# Shaping a minibinder against a cupin domain protein

## The starting design and its site

We began with a 63-residue helical minibinder set against a cupin domain-containing protein from Actinomycetota.

Target sequence: MTFVEESPERLVMDVVWPRPGHRAAEHVHPSQEERWTVLEGRAAFAIGGVEHEAGPGETVVAPAGVRHLAWNPTDAPVRLRVELAPALRWRSFVERLFAGEDPVALLAEFADEVRRP

Starting binder: MTVDEAVELIYENSDEFTDEFIDEIAKYIKKFTPEEKKEFVKQMSENFPNPDAIFLLVEIFER

Here is the predicted structure of the unmutated complex.
């Protein structure tokens, strides 16, 4: 994962999902819009229960407060540009999770930014 | 079992996250050292979308 841009108004990240993923763990960002732009491969999304697939150059949007999930439905890697607007503390959440911090404590600390539906 | 093996097992069974499967995995994770738990969280975050990893990890660690 690579942080591309950060301002109070938005956080932009490039991520790679190297393996096919399954439809797990729907979630909601109560106060952030999330956008995915596919850079390479294909990705799948469920936004408010409506399913989409996207290929290179295509963008999918989850409005704030709308439950969603995203996965790699293929056998090939997916590269995505992900945007969160506003940024809030999301960079800190991601960095700490990827550093291997205690997930129970971390989820509780960030409950204002991400929740189960 | 090793951290790598646990992550692979979860991946191979990721369309069947039953209570029984999570209970079984949690038994192995409880035996991990603090360093192994940290590495497990890191690898899970890299193999699953960030939000999905946290919720699955919380399920496992709360058992």
């Amino acid at each position: 994962m690579t942080f591309v841009e950060e301002s109070p108004e938005r956080l932009v990240m490039d991520v790679v999902w190297p393996r096919p993923g399954h439809r797990a763990a729907e979630h909601v960002h109560p106060s952030q819009e999330e956008r995915w732009t596919v850079l390479e491969g294909r990705a799948a999304f469920a936004i408010g229960g409506v399913e989409h697939e996207a290929g290179p150059g295509e963008t999918v949007v989850a409005p704030a407060g709308v439950r969603h999930l995203a996965w790699n439905p293929t056998d090939a890697p997916v590269r995505l540009r992900v945007e969160l607007a506003p940024a809030l503390r999301w960079r800190s959440f991601v960095e700490r999770l990827f550093a291997g911090e205690d997930p129970v404590a971390l989820l509780a600390e960030f409950a204002d930014e991400v929740r189960r539906p | 079992m090793t951290v790598d093996e646990a992550v692979e097992l979860i991946y191979e069974n990721s369309d069947e996250f039953t209570d029984e499967f999570i209970d079984e995995i949690a038994k192995y994770i409880k035996k991990f050292t603090p360093e192994e738990k940290k590495e497990f969280v890191k690898q899970m975050s890299e193999n699953f979308p960030n939000p999905d990893a946290i919720f699955l990890l919380v399920e496992i660690f709360e058992r």

Binder helix 4 lay across a largely nonpolar patch. Its Ile54 met target Phe93, Leu97, Pro103 and Leu107, while its Phe55 reached target Ala25, His27, Leu107, Val114, Arg115 and Arg116. Helix 3 ran beside the target stretch from Leu97 to Pro103, and helix 1 and the following loop touched target Arg19, Pro20 and His22.

All structures here were modeled, and every statement about binding is a prediction from those models rather than a measurement. Each mutant carried one or two binder edits and was compared with the current lead, the best design up to that point.

## The face of helices 3 and 4

Our first mutant combined Val41→Gln in helix 3 with Leu57→Phe in helix 4, and computed binding went down. Both positions kept touching target Pro103. The glutamine added hydrogen bonds to the backbone of target Leu97 and Glu101, and the phenylalanine reached Leu97. However, binder Glu46 and Asn50 lost target Phe98, so the larger side chains may have disturbed their neighbors' fit.

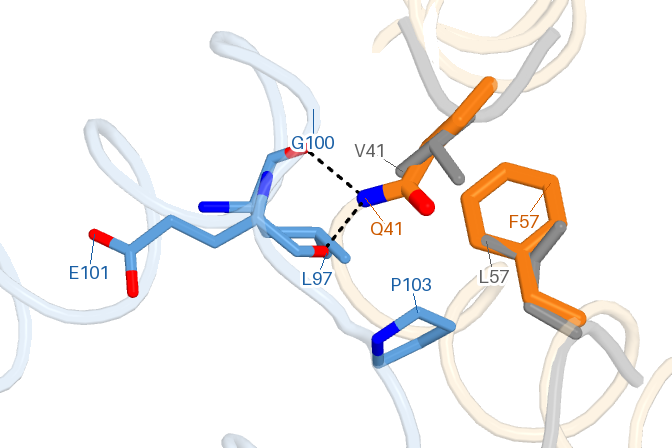
Val41→Gln and Leu57→Phe near target Leu97, Gly100, Glu101 and Pro103, with old side chains gray, new ones orange and target residues blue. In every panel, a dashed line is a polar contact in that particular model; some don't hold up in repeat predictions, and the text doesn't count them.

Ile54→Ala with Phe55→Met, in the middle of helix 4, gave a predicted loss. Alanine still touched target Phe93 and Leu97 but fell short of Pro103 and Leu107, whereas methionine kept the phenylalanine's partners except Arg115. Thinner nonpolar coverage was a plausible cause, though the edits were not separated.

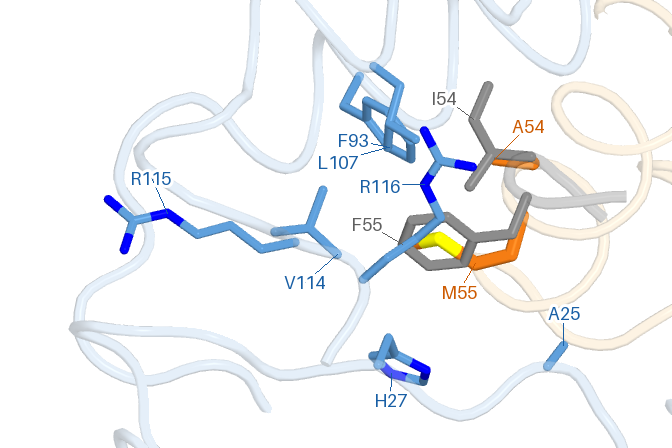
Ile54→Ala and Phe55→Met near target Phe93, Leu107 and Val114.

Phe55→Ile on its own was predicted to be tolerated, with no clear change. Isoleucine retained target Ala25, His27 and Arg116 while giving up Leu107, Val114 and Arg115, and binder Glu62 formed a salt bridge with Arg116. An aromatic ring was apparently not essential here.

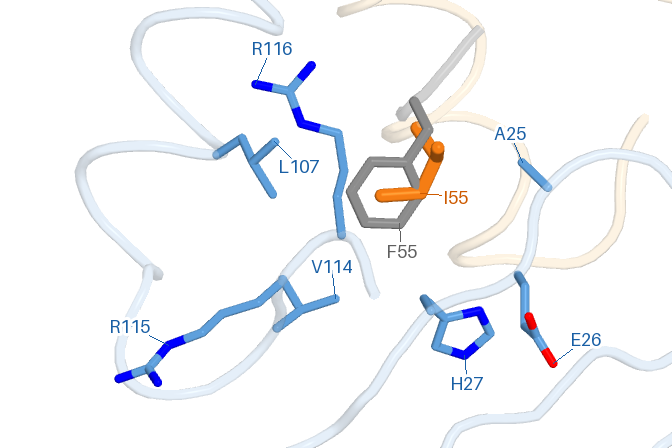
Phe55→Ile near target Ala25, His27 and Arg116.

At the same position, Phe55→Asp was computed to be unfavorable. Of the ring's former partners, only target Ala25 remained, although the salt bridge from binder Glu62 appeared again. A short, charged side chain is costly to take out of water and probably covered this surface poorly.

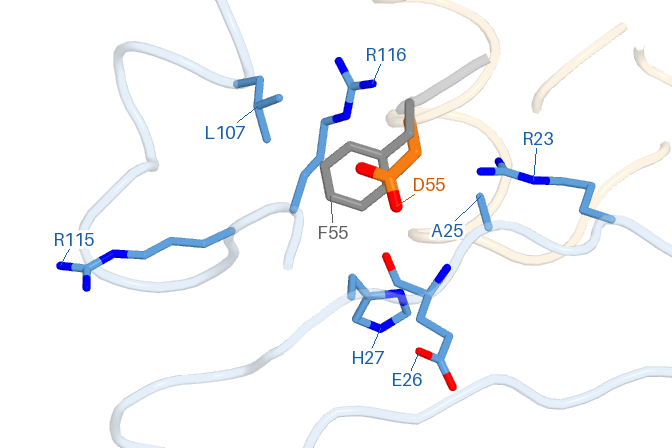
Phe55→Asp near target Ala25, His27 and Leu107.

Pro51→Ala, near the start of helix 4, left computed binding about level. Alanine touched target His27 just as proline had, suggesting that a small nonpolar group was enough.

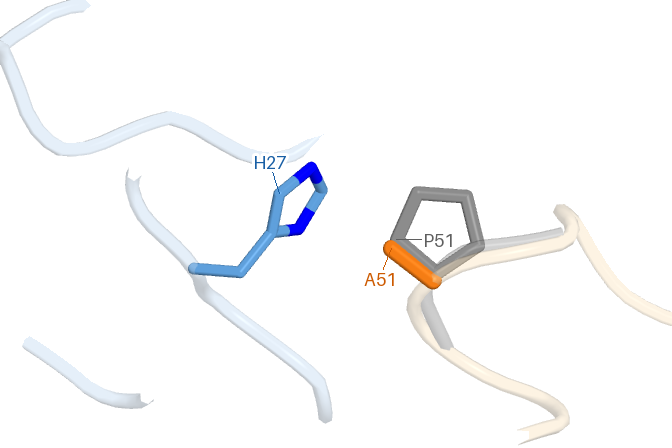
Pro51→Ala beside target His27.

## The loops and the rim

Pairing Phe17→Val in a loop with Lys42→Arg in helix 3 made little predicted difference. The phenylalanine had only grazed target Ala24, and valine found no lasting partner. Arginine traded the lysine's contact with target Ala99 and Gly100 for a light brush along Leu97, Phe98 and Gly100, while preserving the positive charge.

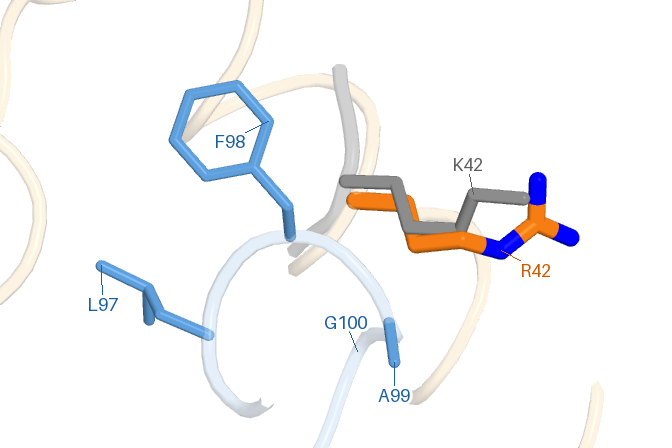
Lys42→Arg near target Leu97, Phe98, Ala99 and Gly100.

Lys38→Leu in helix 3 with Asp52→Asn in helix 4 produced a large predicted loss. Asparagine stayed against target Ala25 and added a hydrogen bond to the backbone of target Ala70. Leucine, though, only skimmed target Ala99 and Gly100, where lysine had rested, and binder Val41 lost target Gly100 and Pro103. Helix 3 seemed to have shifted on its footing.

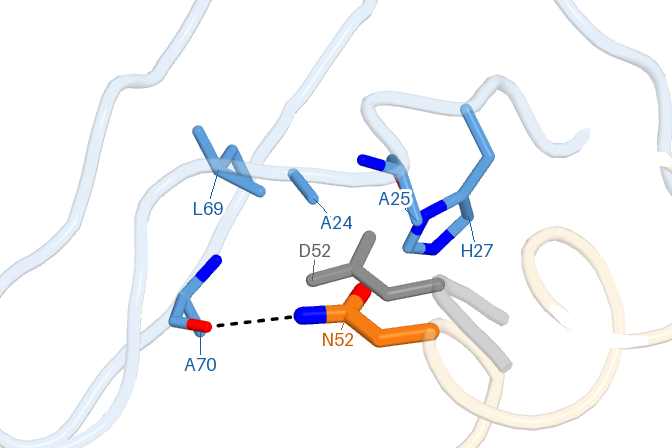
Asp52→Asn near target Ala25 and Ala70.

For Ser14→Tyr in the loop after helix 1, together with Ser45→Glu in helix 3, computed binding fell sharply. Tyrosine kept target His22 and added Gly21, and glutamate kept the serine's partners, target Leu97 and Phe98. A charge against those nonpolar residues may have been costly, but the contacts did not establish which edit mattered.

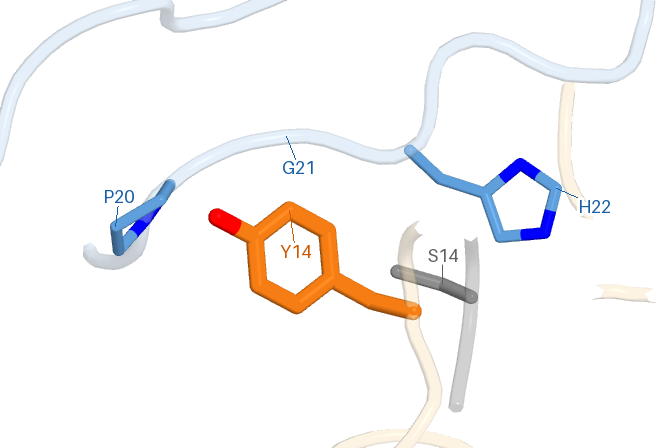
Ser14→Tyr near target Pro20, Gly21 and His22.

The helix 4 mutant Phe55→Leu with Glu59→Phe was predicted to be very damaging. Leucine held target Ala25, His27, Leu107 and Val114 but lost Arg115 and Arg116. The new phenylalanine lay against Ala25 and Arg116, replacing an acid that had hardly reached that arginine. Binder Lys42 also lost target Ala99 and Gly100. Since isoleucine had been tolerated at position 55, the missing ring alone seemed an unlikely explanation.

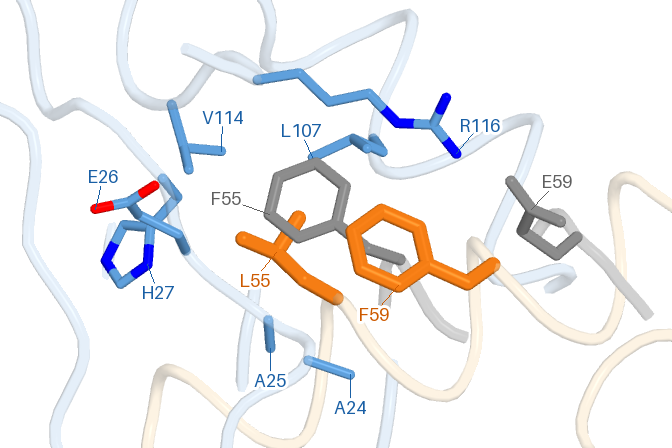
Phe55→Leu and Glu59→Phe near target Ala25, Leu107 and Arg116.

Pro49→Tyr, in the loop before helix 4, and Phe61→Ala, near that helix's end, were together computed to be unfavorable. Tyrosine kept target Trp17, added a backbone hydrogen bond to it and reached Pro18. Alanine gave up the ring's contact with target Pro103 and only brushed Val104. Uncovering that proline may have outweighed the new contacts.

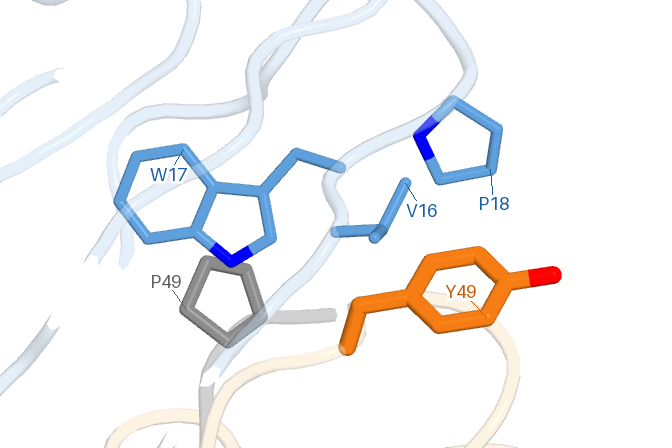
Pro49→Tyr near target Trp17 and Pro18, with the old binder laid onto the new pose.

With the loop edits Ser14→Phe and Pro49→Gln, predicted binding was essentially unchanged. Phenylalanine extended from target His22 to Pro20 and Gly21. Glutamine replaced the proline's packing with a backbone hydrogen bond to target Trp17, and also bonded to the backbone of target Met1. Binder Glu46 and Asn50 lost target Phe98, perhaps offsetting these additions.

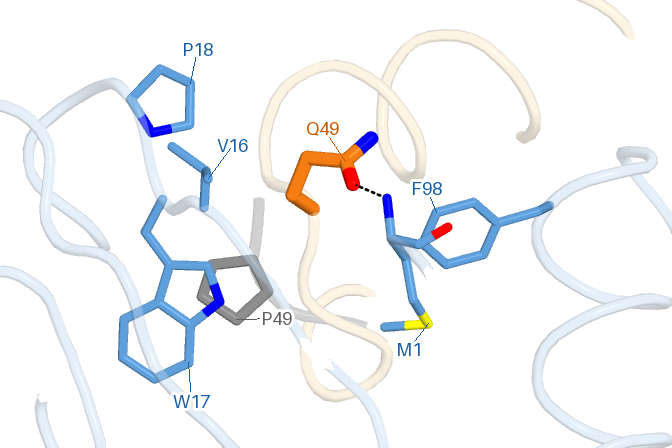
Pro49→Gln near target Met1 and Trp17, with the old binder laid onto the new pose.

A large predicted loss followed Asn50→Leu with Phe61→Val, at opposite ends of helix 4. Leucine kept target Met1 and exchanged Phe98 for Val94, while valine touched target Val104 instead of Pro103. Binder Val41 lost Pro103 as well. Both mutants that shrank Phe61 had now fared worse, hinting that its ring mattered, though neither changed it alone.

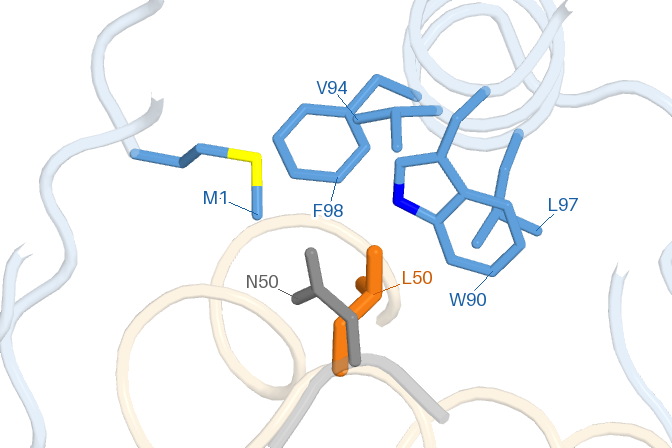
Asn50→Leu near target Met1, Val94 and Phe98.

Lys38→Leu by itself was computed to be strongly unfavorable. Again leucine made only glancing contact around target Ala99 and Gly100, binder Val41 slipped off Gly100 and Pro103, and binder Lys42 lost Ala99. This edit was therefore sufficient for a loss like the one seen alongside Asp52→Asn. A long, flexible, positive side chain probably suited this exposed turn better than a branched, oily one.

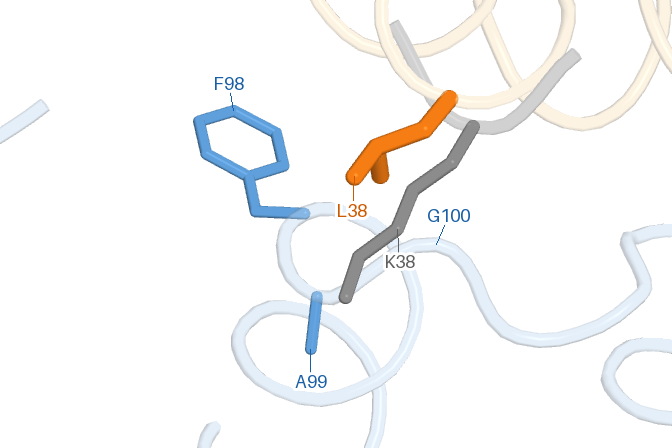
Lys38→Leu near target Phe98, Ala99 and Gly100.

## Helix 1, helix 3 and the start of helix 4

Tyr11→Met in helix 1 with Asp52→Val in helix 4 gave a predicted gain. Methionine kept target Arg19 but lost the tyrosine's packing and hydrogen bond with Pro20, while binder Asn13 gained a backbone hydrogen bond to target His22. Valine touched target Ala25, as aspartate had. Removing a charge beside that nonpolar residue may have helped, although neither edit was tested alone. This mutant became the current lead, and both edits were carried forward.

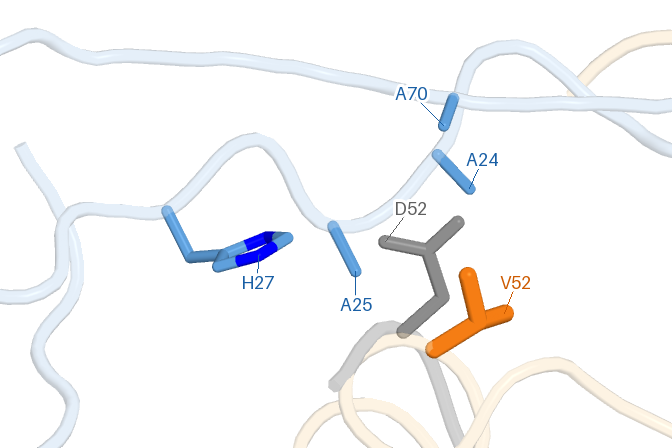
Asp52→Val near target Ala24, Ala25 and His27.

On that background, Val41→Tyr sent computed binding far down. Tyrosine touched the same target residues as valine, Gly100 and Pro103, but binder Lys38 and Lys42 lost their contacts with the turn around Gly100. The bulky ring may have wedged helix 3 away, consistent with the earlier loss for the mutant carrying glutamine here.

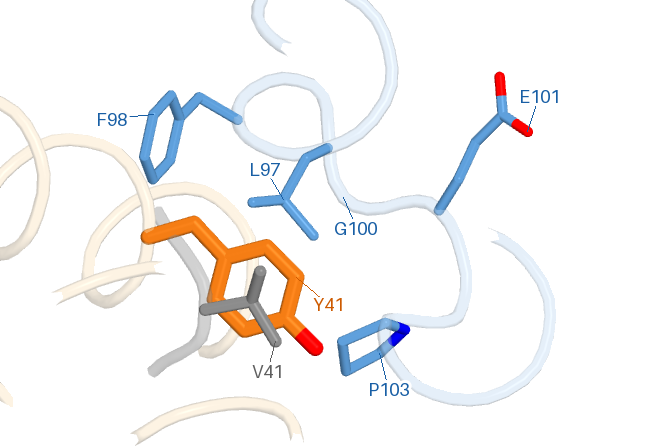
Val41→Tyr near target Gly100 and Pro103.

Asn50→Ile was predicted to be advantageous. In the current lead, asparagine had touched target Val94 and Leu97. Isoleucine kept both and added Phe98, and binder Ile54 regained Leu97. A nonpolar side chain probably matched this hydrophobic patch better than an amide, even though helix 1 lost its contacts with target Arg19. The earlier leucine here had missed Leu97 and Phe98 and had come with a second edit. Ile50 joined the current lead.

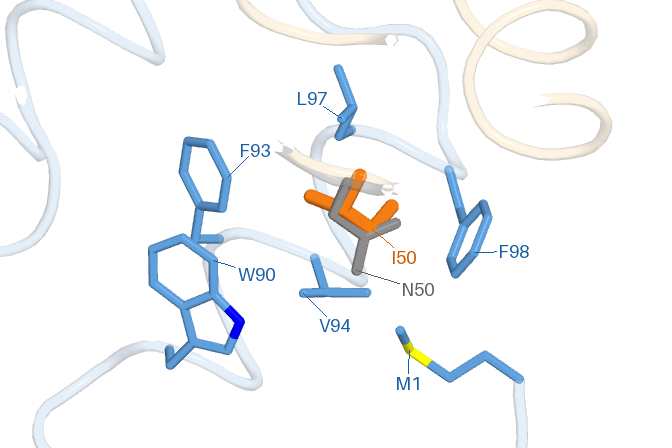
Asn50→Ile near target Val94, Leu97 and Phe98.

Next door, Pro49→Glu brought a predicted loss. Glutamate preserved the proline's contact with target Trp17 but placed its negative charge close to target Glu34. Repulsion was a likely reason, since the mutant carrying neutral glutamine here had been tolerated.

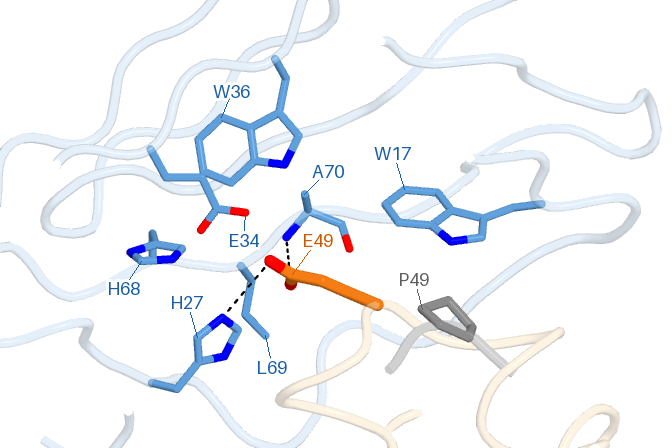
Pro49→Glu near target Trp17 and Glu34.

## Helix 4 beside the target's Arg116

Computed binding dropped steeply with Ser14→Ala and Phe55→Asn. Alanine lost the backbone hydrogen bond that serine made to target His22 in the current lead. Asparagine touched target Ala25 and hydrogen-bonded to Arg116, but abandoned His27, Leu107, Val114 and Arg115. As with aspartate, a small polar group seemed a poor substitute for nonpolar bulk, though the loop edit may have contributed.

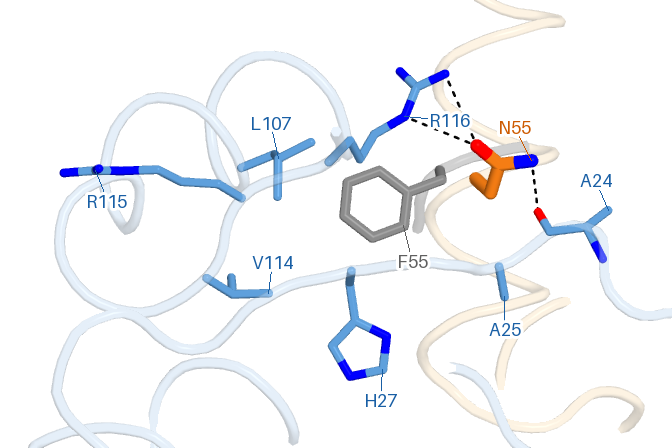
Phe55→Asn near target Ala25, Leu107 and Arg116.

Glu59→Asp was computed to be roughly neutral. Aspartate formed a salt bridge with target Arg116, which glutamate had scarcely contacted. Such a pair may earn little at the rim, where water competes for both charges, and the current lead stayed as it was.

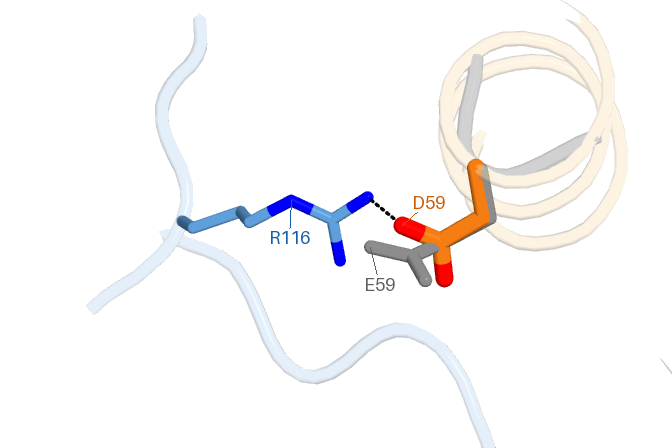
Glu59→Asp beside target Arg116.

## The complete interface

The best design overall carried Tyr11→Met, Asp52→Val and Asn50→Ile. Its predicted binding was far better than that of the start, and its interface was modeled with confidence.

Final binder: MTVDEAVELIMENSDEFTDEFIDEIAKYIKKFTPEEKKEFVKQMSENFPIPVAIFLLVEIFER

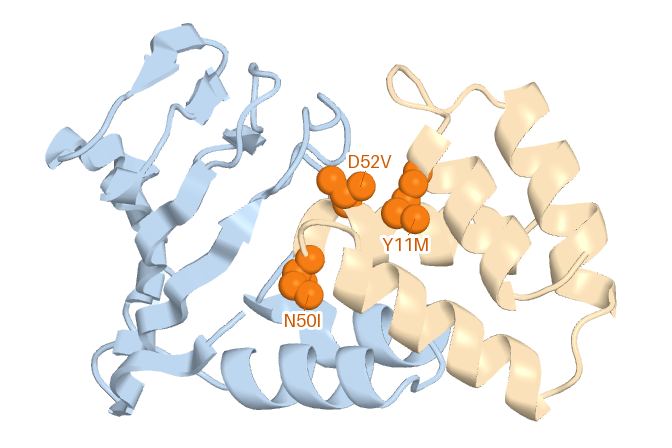
The final complex, with the target pale blue, the binder pale orange and the side chains that differ from the start as orange spheres.

For this target, the predictions favored a continuous nonpolar face on binder helix 4. Ile50 covered target Val94, Leu97 and Phe98, and Ile54 bridged Phe93, Leu97, Pro103 and Leu107. Binder Leu57, Val58 and Phe61 gathered around target Pro103. Position 55 favored a sizable hydrophobic side chain, with phenylalanine and isoleucine about equal, and position 51 accepted proline or alanine. Val52 against target Ala25 belonged to the best design, but shared its credit with Met11, which ended without a steady target contact.

On helix 3, the models favored keeping Lys38 and a compact Val41 beside target Gly100. Lysine or arginine appeared acceptable at position 42, and small, neutral Ser45 remained the supported choice against target Leu97 and Phe98.

The clearest things to avoid, by these predictions, were leucine at binder position 38, a bulky ring at 41, an acid at 49 near target Glu34, and a short polar or charged residue at 55. Shrinking Ile54 or Phe61 also looked risky, on evidence from paired edits only. Added hydrogen bonds and salt bridges did not reliably raise computed binding, so the predictions favored extending nonpolar coverage while leaving helix 3 seated.